Scientist: The target is a bacterial protein containing a small cysteine-rich domain, and the binder is a 70-residue minibinder.

Target sequence: MAAEEKTGLTMKPEESRYSFFQHKDCEFFPCHKTDRPEDFNCLFCYCPLYTLGSACGGNCSWLPDGTKDCSACLIPHGRKSYGYVVSKFGELAALAKKNR

Starting binder: QLLRFHEEKLKGLPEAQRASSYISLVILMYANGELPSREEIRRAFDEQLEKYPEYADDLKHFVDKFRKYL

Structure prediction before any mutation:
């Protein structure tokens, strides 16, 4: 079950101690619905991709008032989430340019 | 205002989680136009590396990935 073959391009979780973390003492752990709580990553408690809206590549929905709802999204909460988040940094920088 | 609210939530997290979550919040605020100075975001990154020397190597790898776009 190593990540080596399936992804080939991502750093293994054990190669970086901050790429995966579980805060099991958290009152809300796991704060998103998951079939595999042993893989639930708490490193990105706040998702850095939130401002990308629908372009974040995650599983988001929109509440009636237009608020982005990410409660069903596991993109920032997996063992490969570090690499995914980093891969979106160019899009975040482009958004910052537009917002200036 | 919004940064203060998120910073207060960070106080309850373990040190490693605080560092990575704070960096994520800084990036989000920069993208949202709330941190207008590139110098301010660079200073925020450096402060986290100094504050958490035990995690500095790992945090530097994360921070450097974003520095390319500043």
């Amino acid at each position: 079950m190593a990540a080596e073959e399936k992804t080939g391009l991502t750093m293994k979780p054990e190669e970086s101690r901050y790429s995966f973390f579980q805060h099991k003492d958290c009152e809300f752990f796991p704060c998103h619905k998951t079939d595999r709580p042993e893989d639930f990553n708490c490193l990105f408690c706040y998702c850095p991709l939130y401002t990308l809206g629908s372009a974040c590549g995650g599983n988001c929905s929109w509440l009636p008032d237009g608020t982005k709802d990410c409660s069903a999204c596991l993109i920032p909460h997996g063992r490969k989430s570090y690499g995914y988040v980093v891969s979106k940094f160019g899009e975040l920088a482009a958004l910052a340019k537009k917002n200036r | 205002q919004l940064l203060r609210f998120h910073e207060e939530k960070l106080k309850g997290l373990p040190e490693a989680q605080r560092a990575s979550s704070y960096i994520s919040l800084v990036i989000l605020m920069y993208a949202n136009g709330e941190l207008p100075s590139r110098e301010e975001i660079r200073r925020a990154f450096d402060e986290q590396l100094e504050k958490y020397p035990e995690y500095a190597d790992d945090l530097k790898h994360f921070v450097d990935k974003f520095r390319k776009y500043l």

What is the site like?

Colleague: The target offers loops, including R17 to H23 and C42 to P48, and helical surfaces, including Y50, T51 and Y82 to N99. Every structure and binding outcome here comes from computation rather than experiment. Each design is compared with the template, the best design so far.

Scientist: Does the binder substitution R38W enhance binding?

Colleague: No, it is predicted to reduce binding. Binder R38, in helix 3, lies near the like charge of target R100. Tryptophan removes that repulsion, yet the design has no reliable pose, so contacts cannot explain the loss.

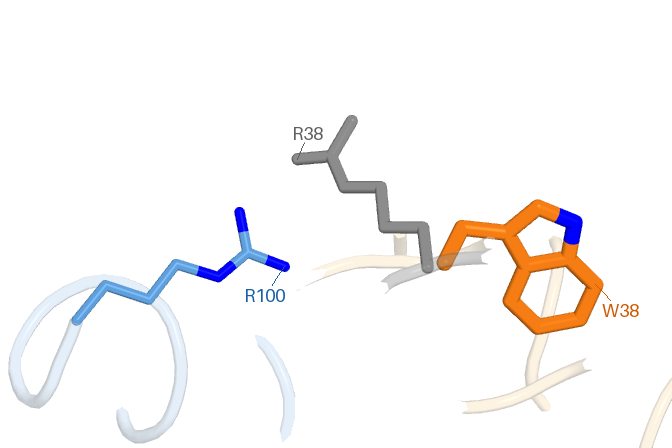
R38W near target R100, with the old side chain gray, the new one orange and the target blue. Each close-up shows one of several predicted models, with close polar atoms joined by dashes; the text goes by what most predictions agree on, which may be fewer bonds.

Scientist: What happens to binding with A31Y?

Colleague: It likely goes down. Binder A31, in helix 2, rests against target L92 and makes a backbone hydrogen bond to N99. With tyrosine, no dependable pose emerges; the ring may be too large for this space.

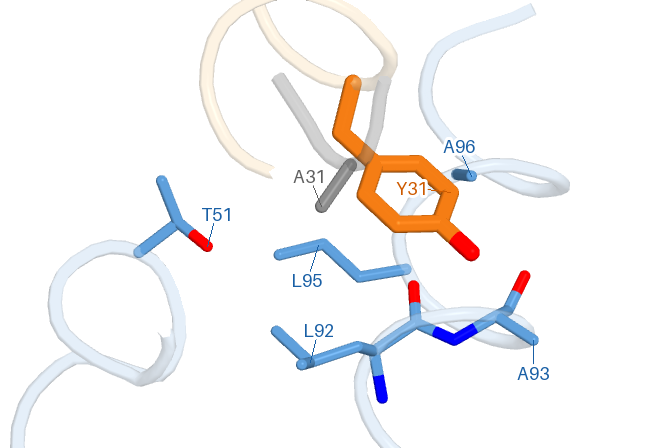
A31Y laid onto the earlier design's pose, with target T51, L92, L95 and A96.

Scientist: Is L3N/L28I an upgrade?

Colleague: Yes, a predicted upgrade, and both substitutions enter the template. Binder position 3 has no lasting target contact either way. In helix 2, I28 keeps leucine's contact with target T51 and trades Y50 for P48, while binder S21 gains target Y46. The branched isoleucine may fit better, but neither substitution is tested alone.

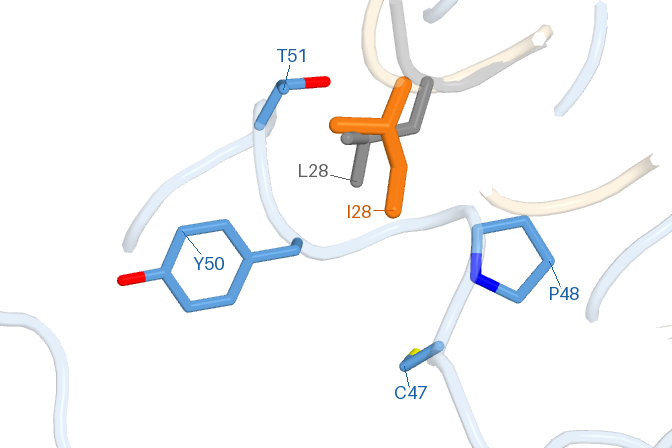
L28I with target C47, P48, Y50 and T51.

Scientist: Does N32S leave binding unchanged?

Colleague: Yes, predicted binding is about unchanged, and the template keeps N32. Asparagine lies against target T51, whereas serine makes a backbone hydrogen bond to target N99, perhaps an even exchange.

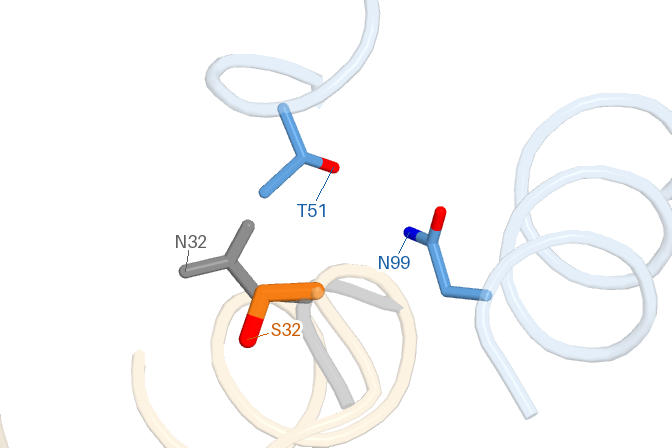
N32S with target T51 and N99.

Scientist: Does A16Q enhance binding?

Colleague: Yes, it enhances predicted binding and joins the template. Alanine in helix 2 makes no persistent contact, but glutamine is long enough to hydrogen-bond to the backbone of target R17. Binder Y55 also meets that arginine, and binder D58 bonds to the backbone of target Y18, suggesting a better-held loop.

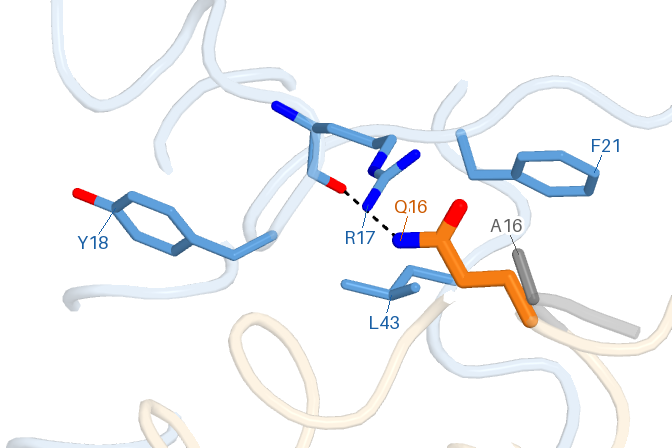
A16Q with target R17, Y18, F21 and L43.

Scientist: What happens with K65E?

Colleague: Binding likely stays put, and K65 remains. Both side chains lie against target V86 and F89 from helix 4, so their carbon stems may matter more than their charges.

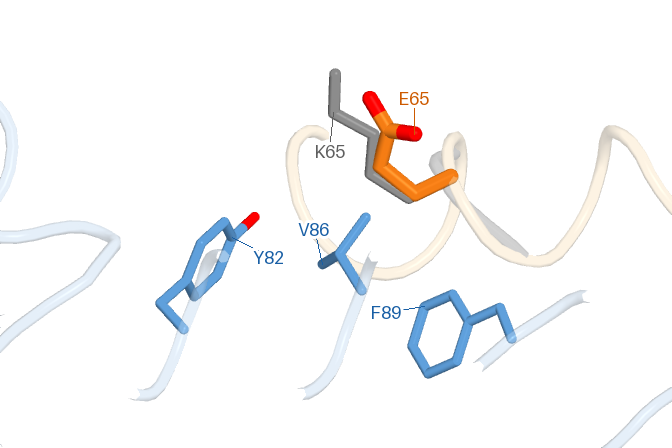
K65E with target Y82, V86 and F89.

Scientist: Is F66S an upgrade?

Colleague: No, a predicted downgrade. Binder F66, in helix 4, presses against target F89, which serine only grazes. Binder L70 picks up that contact, and binder I27 replaces I28 against target P48, but these apparently cannot make up for the hydrophobic ring.

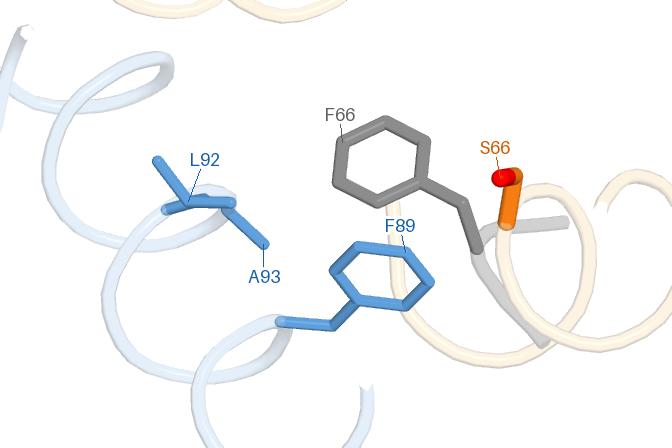
F66S with target F89, L92 and A93.

Scientist: Does D58L leave binding unchanged?

Colleague: No, modelled binding goes down. Binder D58, in helix 4, forms a salt bridge with target R17 and a hydrogen bond to the Y18 backbone. Leucine's side chain can do neither and touches target L43 instead. Binder Q16 and Y55 also lose target R17, so the aspartate seems to organize this patch.

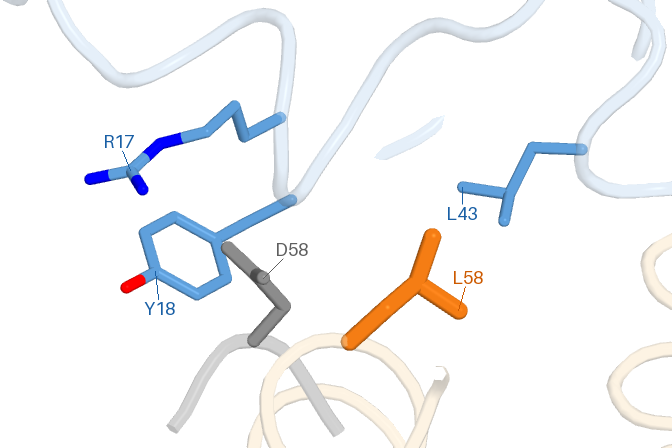
D58L with target R17, Y18 and L43.

Scientist: Does N32S/K65Y enhance binding?

Colleague: No, it is expected to reduce binding. Serine gives up the hydrogen bond that binder N32 makes to target T51 in this template. Tyrosine keeps target V86 and F89, reaches L9 and P13, and bonds to the M11 backbone. Meanwhile, binder D58 loses its bond to target Y18, and binder H61 its packing there. N32S was neutral in an earlier template, which casts suspicion on the tyrosine without isolating it.

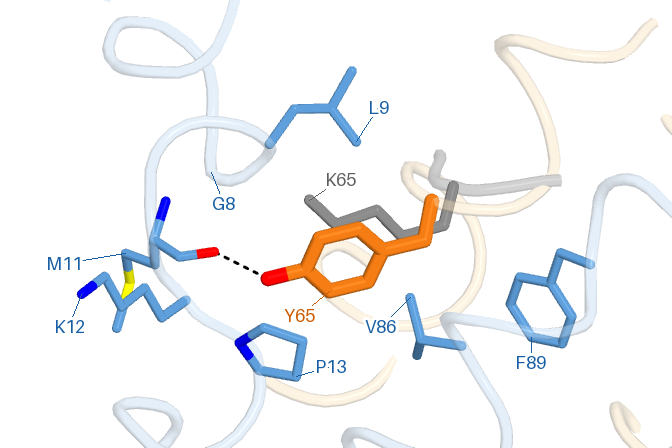
K65Y with target L9, M11, P13, V86 and F89.

Scientist: What happens to binding with A31I?

Colleague: It likely goes down sharply. Alanine here touches target L95; isoleucine adds T51, L92 and A96 and keeps the backbone bond to N99. However, binder I28 loses target P48, and binder E54 and Y55 lose target R17. The added bulk may wedge the surfaces apart elsewhere.

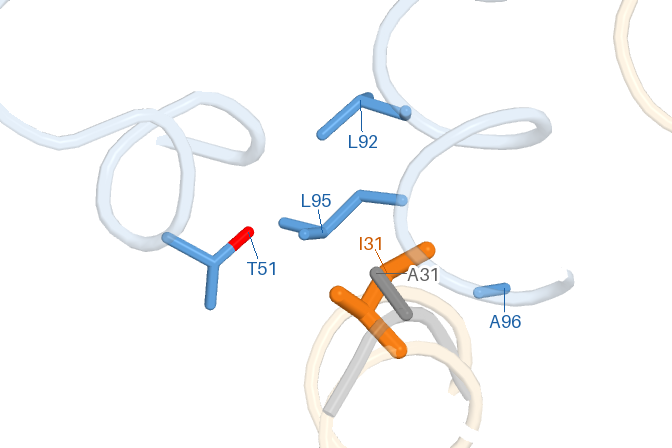
A31I with target T51, L92, L95 and A96.

Scientist: Is D58K an upgrade?

Colleague: No, a large predicted downgrade. Lysine bonds to the backbones of target R17 and F20 and touches Y18, F21 and L43, but the salt bridge is gone. The binder shifts, its P14 leaving target F21 and H23 and its Q16 losing the bond to target R17. Placing a positive charge near arginine plausibly explains why this costs more than leucine.

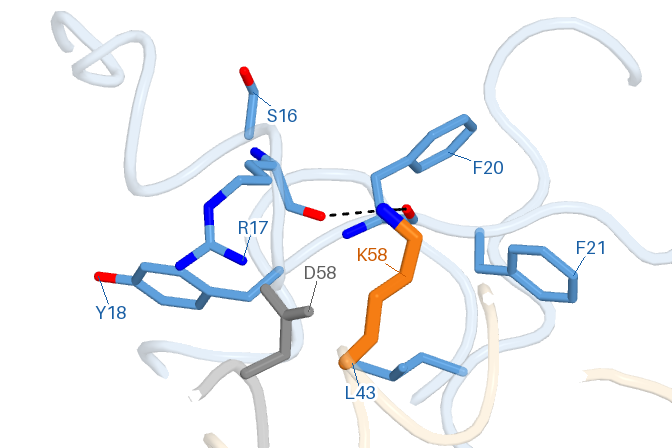
D58K with target R17, Y18, F20, F21 and L43.

Scientist: Does Q16E leave binding unchanged?

Colleague: No, computed binding goes down. Glutamate rests on target F21 without glutamine's bond to the R17 backbone, and binder D58 loses its bond to target Y18. An amide can donate a hydrogen bond whereas a carboxylate cannot, which may be the difference.

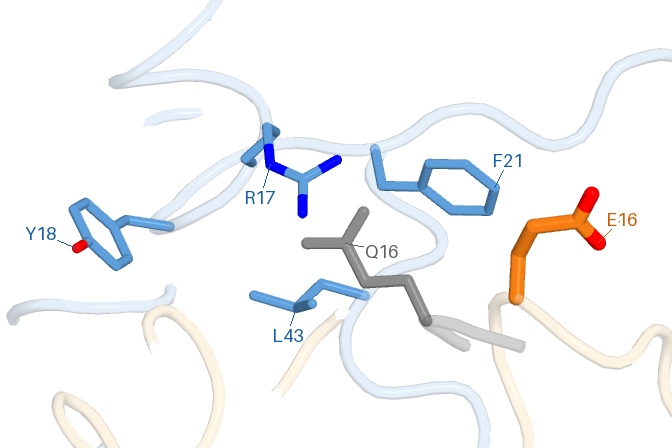
Q16E with target R17, Y18, F21 and L43.

Scientist: Does L13M enhance binding?

Colleague: Yes, it is predicted to enhance binding, and it becomes part of the template. Leucine, in a binder loop, only brushes target H23, while methionine settles against target C45. Binder Q17 moves its packing from target C45 to H23, and binder S21 regains target Y46. The flexible, unbranched chain probably follows this surface more closely.

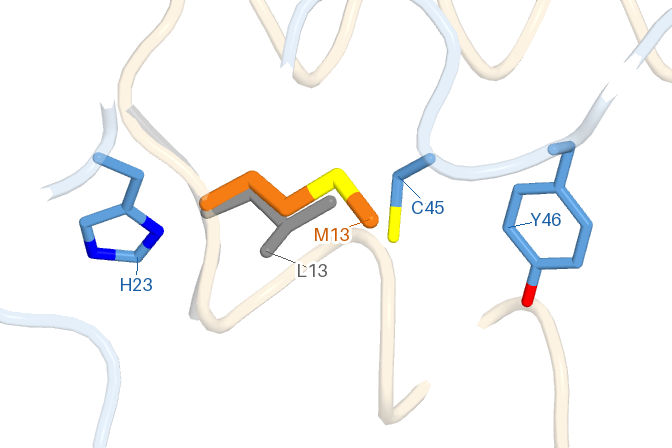
L13M with target H23, C45 and Y46.

Scientist: What happens with F62W?

Colleague: Binding likely goes down. Either ring, on helix 4, contacts target F44, Y82 and F89, and the backbone bond to Y82 persists. But binder H61 loses its packing and a hydrogen bond with target Y82, and binder Q17 its packing with target C42. The larger ring may crowd its surroundings.

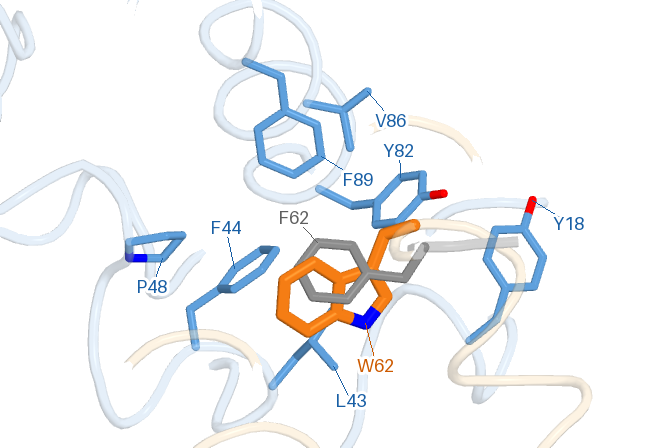
F62W with target F44, Y82, F89 and their neighbors.

Scientist: Is Y55E an upgrade?

Colleague: No, a modelled downgrade. Binder Y55, in a loop, lies against target R17. Glutamate finds no stable contact despite its complementary charge, and binder E54 loses its backbone bond to that arginine. A broad ring seems more useful here than another acid.

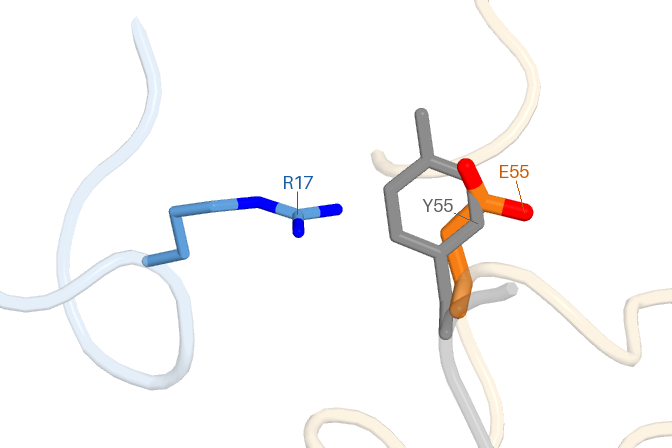
Y55E with target R17.

Scientist: Does L25Y/K65M leave binding unchanged?

Colleague: No, predicted binding goes down. Binder L25, in helix 2, sits against target Y46, which the new tyrosine hardly meets, although binder L10 gains contact there. Methionine preserves lysine's contacts with target V86 and F89. Poorer packing at position 25 is a plausible cause, but the pair cannot be separated.

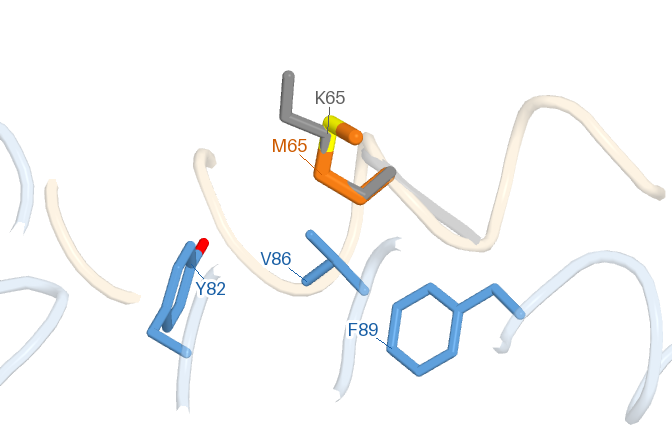
K65M with target Y82, V86 and F89.

Scientist: Does S21Q enhance binding?

Colleague: No, it reduces computed binding. Serine in helix 2 touches target Y46; glutamine spreads across F44, C45 and Y46 and bonds to the backbones of the latter two. In exchange, binder H6 and S24 lose their hydrogen bonds to target Y46, and binder Q17 its packing with target H23. The new contacts seem to displace better ones.

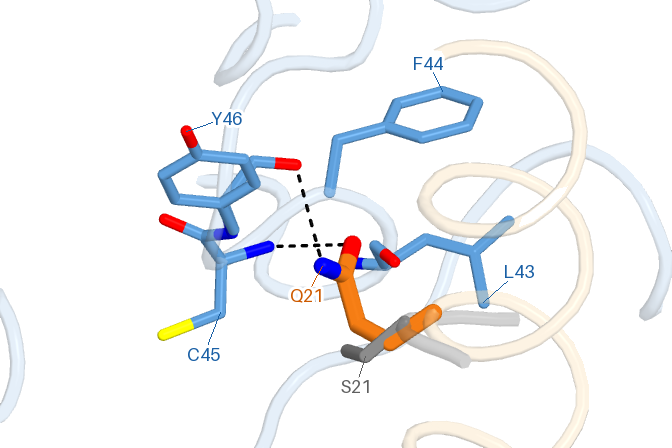
S21Q with target L43, F44, C45 and Y46.

Scientist: What happens to binding with A31P?

Colleague: It likely falls steeply. Alanine's contacts with target L92, L95 and N99 disappear, the binder repositions, and its H6 loses target Y46. Proline lacks a backbone amide hydrogen and probably distorts helix 2.

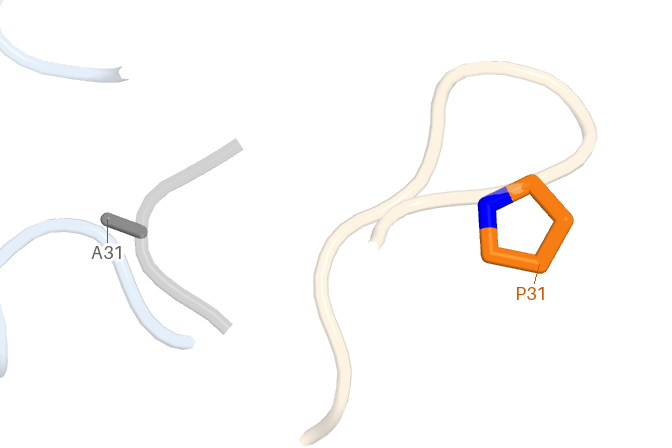
A31P with the old binder laid onto the new pose and no target residue near enough to draw.

Scientist: Which design is best overall?

Colleague: The one carrying L3N/L13M/A16Q/L28I. It is predicted to bind far better than the start, and its interface is modelled with confidence.

Final binder: QLNRFHEEKLKGMPEQQRASSYISLVIIMYANGELPSREEIRRAFDEQLEKYPEYADDLKHFVDKFRKYL

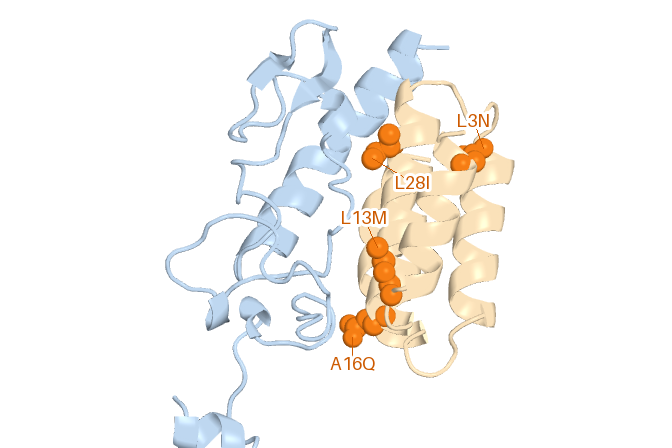
The whole final complex, with the target pale blue, the binder pale orange and side chains that differ from the start as orange spheres.

Scientist: What does this target want from a binder?

Colleague: Around target R17 and Y18, the predictions favor a combination of binder side chains: aspartate at 58 for the salt bridge, glutamine at 16 to reach the backbone, and tyrosine at 55 to lie against the arginine. Along target C45 to P48, they favor methionine at binder position 13 and a small serine at 21. Leucine at 25 and isoleucine at 28 also appear to suit this stretch, though that evidence comes from paired substitutions.

Against the target's helices, they favor phenylalanines at binder positions 62 and 66, covering target F89, and alanine at binder position 31. Position 65 accepts lysine or glutamate, and 32 asparagine or serine.

In the binder, they argue against bulk or proline at 31, a hydrophobic or positive residue at 58, glutamate at 16 or 55, serine at 66, and tryptophan at 38 or 62. A larger side chain that adds contacts can still lower predicted binding, so check what the rest of the interface gives up.